Substitutions in a minibinder against TnpV

The target is the TnpV protein from Intrasporangiaceae.

Target sequence: MESRNEMNEYAQMAMHHWQIHRPSEYAQIPDPESHFAALGQQAQERAVQIEEDVVRSIPTSQDYLDSVARRNQARATAREIVLADLLLPPEEAPETVTDPQQRDPLDGLIDPTGMPTDPNHPLWEDLENEAISPSEFQRRRKAWIASLPTR

Starting binder sequence: SEELAEDLMVVVNRVMLKQREKVIKVKPNQESDKAFVEEVLEEVLKIQEEKYKGDEKMLKRIREILASPEFKGIVLVNFLVWRPFYRKLAAQ

Backbone model:
Amino acid sequence: MESRNEMNEYAQMAMHHWQIHRPSEYAQIPDPESHFAALGQQAQERAVQIEEDVVRSIPTSQDYLDSVARRNQARATAREIVLADLLLPPEEAPETVTDPQQRDPLDGLIDPTGMPTDPNHPLWEDLENEAISPSEFQRRRKAWIASLPTR
Amino acid sequence: SEELAEDLMVVVNRVMLKQREKVIKVKPNQESDKAFVEEVLEEVLKIQEEKYKGDEKMLKRIREILASPEFKGIVLVNFLVWRPFYRKLAAQ
Repeated sequence: MESRNEMNEYAQMAMHHWQIHRPSEYAQIPDPESHFAALGQQAQERAVQIEEDVVRSIPTSQDYLDSVARRNQARATAREIVLADLLLPPEEAPETVTDPQQRDPLDGLIDPTGMPTDPNHPLWEDLENEAISPSEFQRRRKAWIASLPTR
Repeated sequence: SEELAEDLMVVVNRVMLKQREKVIKVKPNQESDKAFVEEVLEEVLKIQEEKYKGDEKMLKRIREILASPEFKGIVLVNFLVWRPFYRKLAAQ
């Protein structure tokens, strides 16, 4: 007989996040385990779908990754997207979900799309600046990526 | 070519960034996410039609790229990765 109380990783993280950062909202949920179990199941299904979308999108060849590395990168990207959505962006709260966990040497520097995680980084201003041609922007972005530590 | 698609992706990303206020307060929903991507792509096409006015061969290539499922998938992924980050940019 299988227990129905087990919650997936997303459910556990969301439940913990609400308990710590949104305790008033948490207290108003009538059956929190059932609520977060359903939310976690939806998050898991969405992560699987996004992973497949990323895999289909990557083959256009920026990097010559093998199929295993490509799948692992897609899974990590899907997880980041789902966690960001799941830990509910507060409509006006400025810092609710900025960096829930640290991972790899470059996690604090570059995002999965190849842009800096620092919102004050000049590449974000360059992206908005229409005087910079698309090819020049890409040249600047690629030069910045090449300057990152290998660690 | 790949160079044209890379340049188009920069234009797409600029349009998404300019329109970030439309999406930073919207609850994630698969249907509305795809609708926003389509709206961005329509705006990018308008920009390209003005830039390459009279260049029918280039416009045909651009339309084919913007309509391709592979390109749209990359745009969707970029949007989903950047949506939480847009809130930081908007908050300054």

Every structure and every effect on binding described here is computed, not measured.

Binder Val10, in helix 1, rests against target Pro134, Phe137 and Gln138. Would p.Val10Met disrupt binding?

Prediction: Yes, severely. The variant has no reliable modelled position on the target. This patch probably fits compact valine better than the longer methionine.

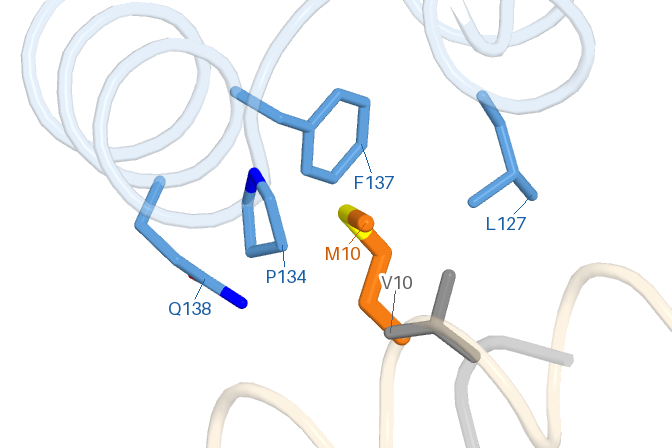
Binder p.Val10Met, old side chain gray and new orange, with target Pro134, Phe137 and Gln138 in blue. The close-ups each come from a single predicted structure, whose polar contacts are dashed; the discussion ignores those that don't recur across predictions.

Binder Leu17, also in helix 1, touches target Leu127 and Glu128. How does p.Leu17Val compare with the starting design in affinity?

Prediction: It falls short. Its placement is uncertain, but valine may be too short to reach those target residues.

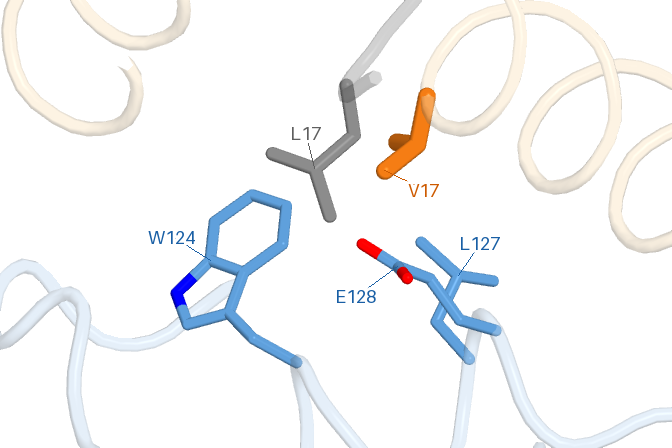
Binder p.Leu17Val with target Trp124, Leu127 and Glu128.

In the same helix, binder Arg14 lies against target Leu127 and hydrogen-bonds to the backbone of Leu127, Asn129 and Ile132. Does p.Arg14Ile give the target a stronger partner?

Prediction: No, a far weaker one. No trustworthy complex emerges, probably because an isoleucine side chain cannot donate those hydrogen bonds.

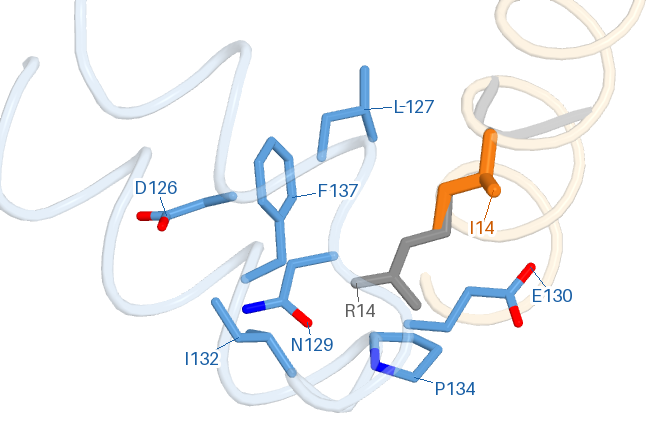
Binder p.Arg14Ile, overlaid on the earlier pose, with target Leu127, Asn129 and Ile132.

A turn further along, binder Lys18 leans on target Glu130 and forms a salt bridge with it. Would p.Lys18Gly disrupt binding?

Prediction: Yes, greatly. The binder can no longer be placed with confidence. Glycine removes the positive charge and tends to loosen helices, and either could contribute.

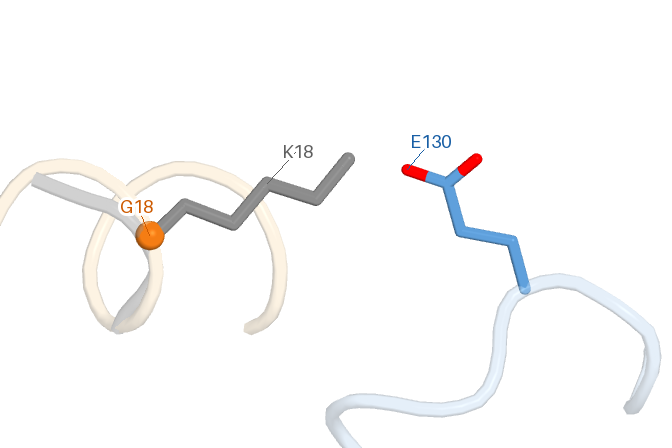
Binder p.Lys18Gly, overlaid on the earlier pose, with target Glu130.

Binder Ile74, in helix 4, sits against target Ser57. How does the affinity of p.Ile74Arg compare with that of the starting design?

Prediction: It outperforms the start and is carried forward. Arg74 still touches Ser57, while binder Trp82 stops packing against target Thr113. The contacts do not explain the gain, though arginine may suit this polar spot better.

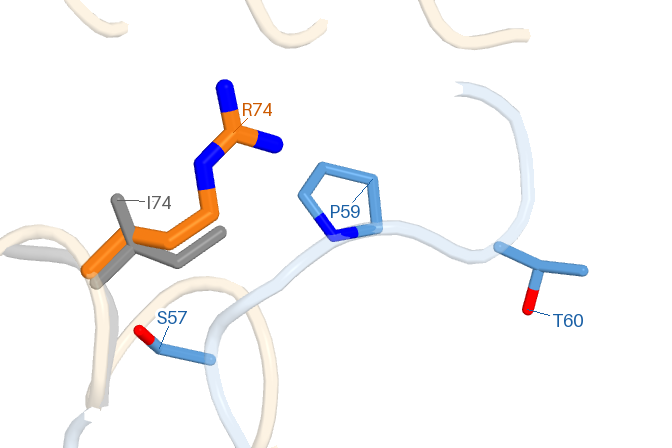
Binder p.Ile74Arg with target Ser57, Pro59 and Thr60.

Binder Arg83, in helix 4, forms a salt bridge with target Asp85 but lies near the like-charged Arg46. Does p.Arg83Trp make a stronger partner than the best design so far?

Prediction: No, a weaker one. Trp83 meets target Ala84, and binder Val77 gains target Asp53, but binder Val81 and Pro84 lose target Ile81 and Ala84, respectively. Losing the salt bridge and nearby packing seems to outweigh any relief from repulsion.

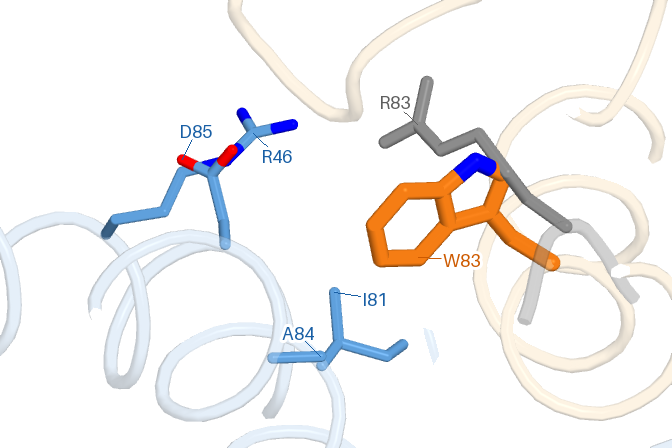
Binder p.Arg83Trp with target Arg46, Ile81, Ala84 and Asp85.

Pro28, in a binder loop, rests on target Asp85. Would p.Pro28Glu disrupt binding?

Prediction: Yes, binding weakens. Glu28 only grazes Asp85, whose like charge may repel it. Binder Trp82 regains its packing with target Thr113, but binder Asp33 loses its salt bridge to target Arg46, and binder Val77 and Val81 lose hydrophobic contacts.

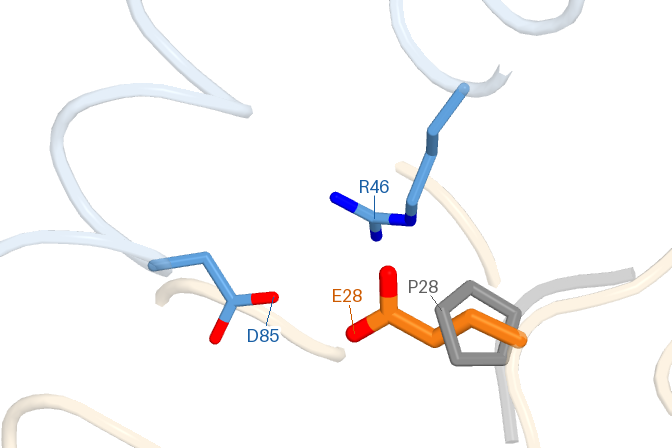
Binder p.Pro28Glu, the old binder overlaid on the new pose, with target Arg46 and Asp85.

Binder Leu17 lies against target Leu127 and Glu128. How does p.Leu17Ile compare in affinity with the best design so far?

Prediction: It is a close match, and leucine stays. Ile17 keeps the same contacts. Since isoleucine and valine both branch near the backbone, valine's shortfall probably reflects its smaller size.

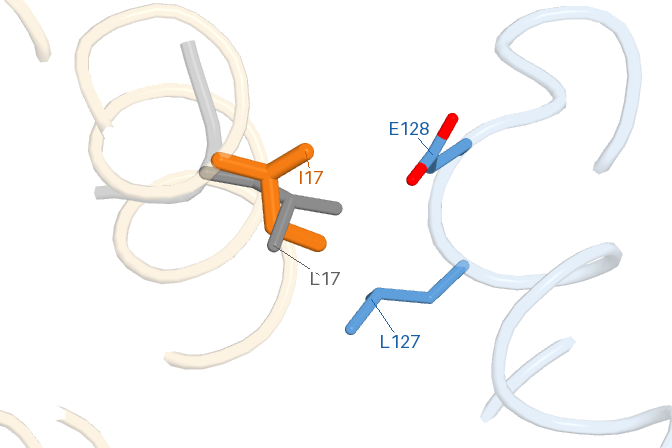
Binder p.Leu17Ile with target Leu127 and Glu128.

Binder Asp7, in helix 1, touches target Pro134 and Ser135 and hydrogen-bonds to the serine. Does p.Asp7Asn give the target a stronger partner?

Prediction: No, a much weaker one, with no dependable bound arrangement. Asparagine is similar in size but neutral, which suggests that the interaction with Ser135 needs a charged acceptor.

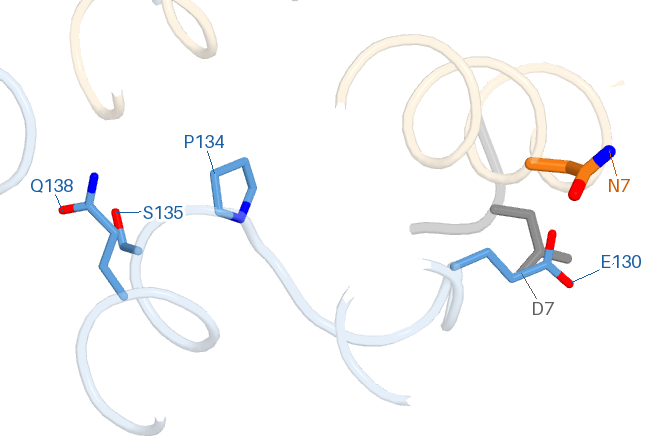
Binder p.Asp7Asn with target Pro134, Ser135 and Gln138.

Binder Val11, in helix 1, only brushes target Pro134. Would p.Val11Leu disrupt binding?

Prediction: No, binding looks undisturbed, and valine stays. Leu11 settles against Pro134 and binder Lys18 against target Glu130, while binder Glu6 loses its packing with target Gln138 and its salt bridge to Lys142. Gains and losses appear to cancel.

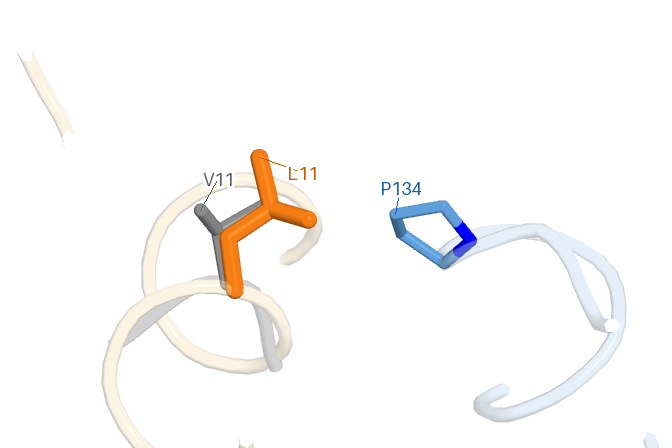
Binder p.Val11Leu with target Pro134.

In this round, binder Arg14 touches target Leu127 and Glu130 and hydrogen-bonds to the backbone of Asp126, Leu127, Asn129 and Ile132. How does p.Arg14Ser compare in affinity with the best design so far?

Prediction: It falls far short, and its position on the target is unresolved. Neither polar serine nor hydrophobic isoleucine replaces arginine, so the site probably needs both reach and hydrogen-bond donors.

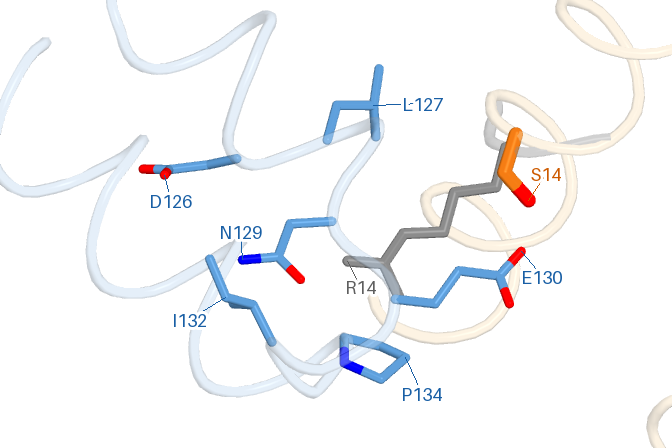
Binder p.Arg14Ser, overlaid on the earlier pose, with target Asp126, Leu127, Asn129 and Ile132.

Binder Gly73, in helix 4, makes only glancing contact with target Ser57. Does p.Gly73Ser make a stronger partner than the best design so far?

Prediction: Yes, a stronger one, and the substitution is kept. Ser73 fits against target Asp53, Arg56 and Ser57, hydrogen-bonding to Asp53 and Arg56. Binder Val77 also gains Asp53, and binder Arg87 forms a salt bridge with target Asp85. A small hydroxyl side chain likely fills a polar gap that glycine leaves open.

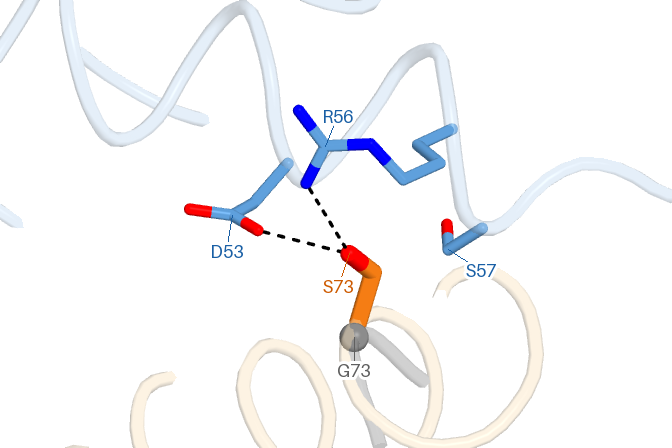
Binder p.Gly73Ser with target Asp53, Arg56 and Ser57.

Binder Leu76, in helix 4, rests against target Asp53. Would p.Leu76Lys disrupt binding?

Prediction: Yes, binding suffers. Lys76 forms a salt bridge with Asp53, and binder Phe85 and Leu89 gain packing. However, binder Arg14 and Gln30 lose hydrogen bonds to target Asp126 and Gln49, respectively, and binder Glu6 loses packing with target Gln138. The new charge pair apparently cannot repay those losses.

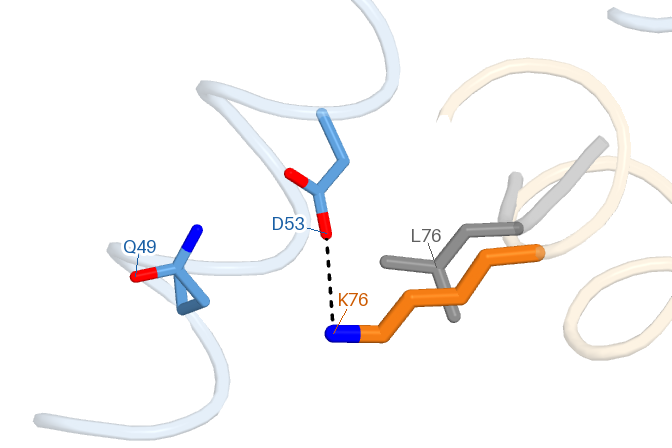
Binder p.Leu76Lys with target Gln49 and Asp53.

Binder Trp82, in helix 4, hydrogen-bonds to target Asp111 and Thr113 and touches Met115, Trp124 and Leu127. How does p.Trp82Arg compare in affinity with the best design so far?

Prediction: It outperforms that design and is carried forward. Arg82 forms a salt bridge with Asp111 and keeps the Thr113 hydrogen bond and the Met115 and Trp124 contacts. Pairing charges at this target loop probably outweighs losing both the Leu127 contact and binder Arg20's salt bridge to target Glu128.

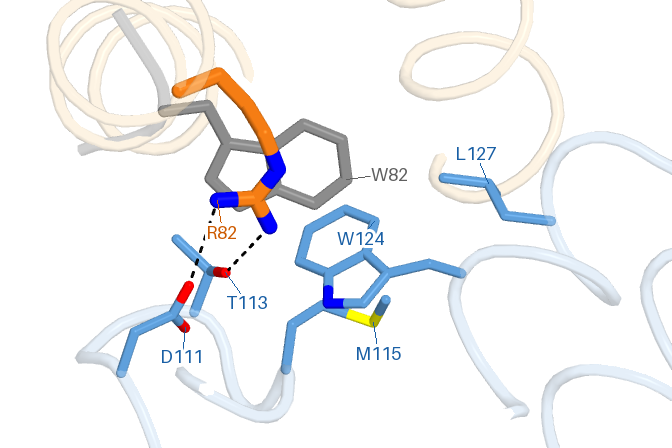
Binder p.Trp82Arg with target Asp111, Thr113, Met115, Trp124 and Leu127.

Asn29, in a binder loop, scarcely reaches target Arg46. Does p.Asn29Met give the target a stronger partner?

Prediction: No, a far weaker one. Met29 lies against target Gln42 and Ala43, and binder Arg20 recovers its salt bridge, but binder Glu6, Asp7 and Arg14 all lose packing. The new contact may shift helix 1 out of its best fit.

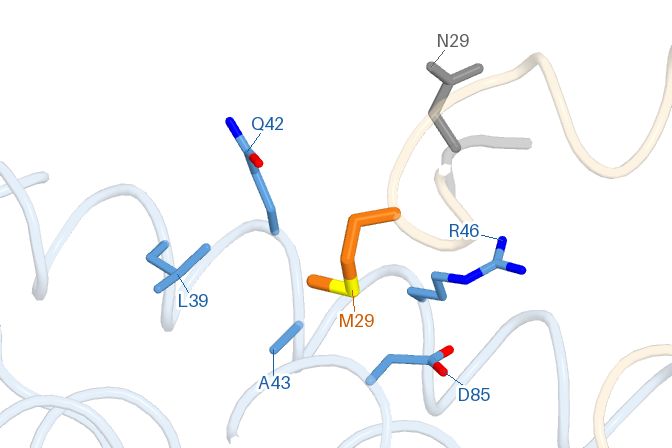
Binder p.Asn29Met with target Gln42, Ala43 and Arg46.

Binder Glu70, in helix 4, skims target Arg56 and Ser57. Would p.Glu70Leu disrupt binding?

Prediction: Yes, severely. Leu70 meets Ser57 and binder Arg20 regains its salt bridge, while binder Asp7 and Arg14 lose packing. These changes hardly explain so large a drop, though removing a negative charge near Arg56 may contribute.

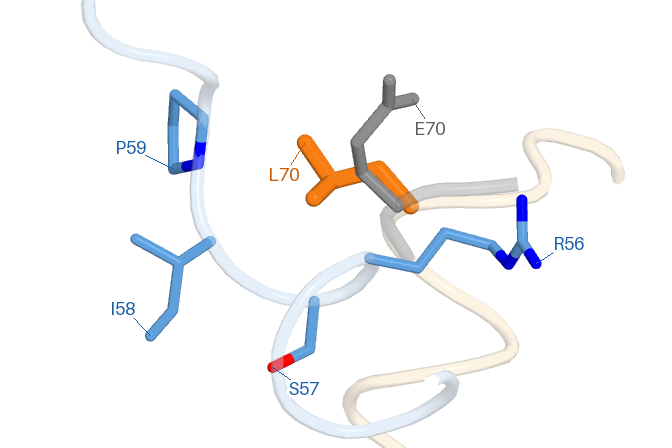
Binder p.Glu70Leu with target Arg56, Ser57, Ile58 and Pro59.

Which design ranks highest in the series? It combines p.Ile74Arg, p.Gly73Ser and p.Trp82Arg, has a confidently modelled interface, and is predicted to bind far better than the start.

Final binder sequence: SEELAEDLMVVVNRVMLKQREKVIKVKPNQESDKAFVEEVLEEVLKIQEEKYKGDEKMLKRIREILASPEFKSRVLVNFLVRRPFYRKLAAQ

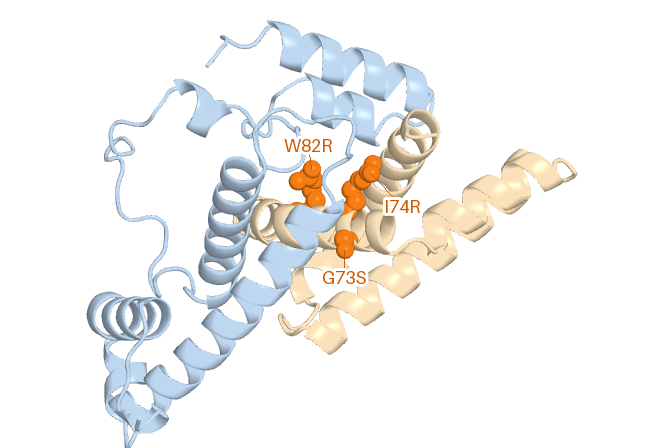
The whole final complex, target pale blue and binder pale orange, with side chains that differ from the start as orange spheres.

What does this target want from a binder? The predictions favor an interface carried by binder helices 1 and 4. In helix 1, they favor acidic Asp7 beside target Ser135, compact Val10 against target Pro134 and Phe137, Arg14 reaching the target backbone, leucine or isoleucine at position 17, and positive Lys18 opposite target Glu130.

In helix 4, they favor small, polar Ser73 beside target Asp53 and Arg56, arginine over isoleucine at position 74, and Arg82 and Arg83 paired with target Asp111 and Asp85. Binder Val77, Leu80, Val81 and Phe85 supply hydrophobic packing in the model, although no round tests them.

The predictions argue against shortening or neutralizing the key side chains of helix 1, lengthening Val10 to methionine, putting tryptophan at position 83, and placing glutamate at position 28 near target Asp85. They also caution against judging a substitution by its own new contact: binder Lys76, Met29 and Leu70 each make one, yet each comes with losses in helix 1 and weaker predicted binding.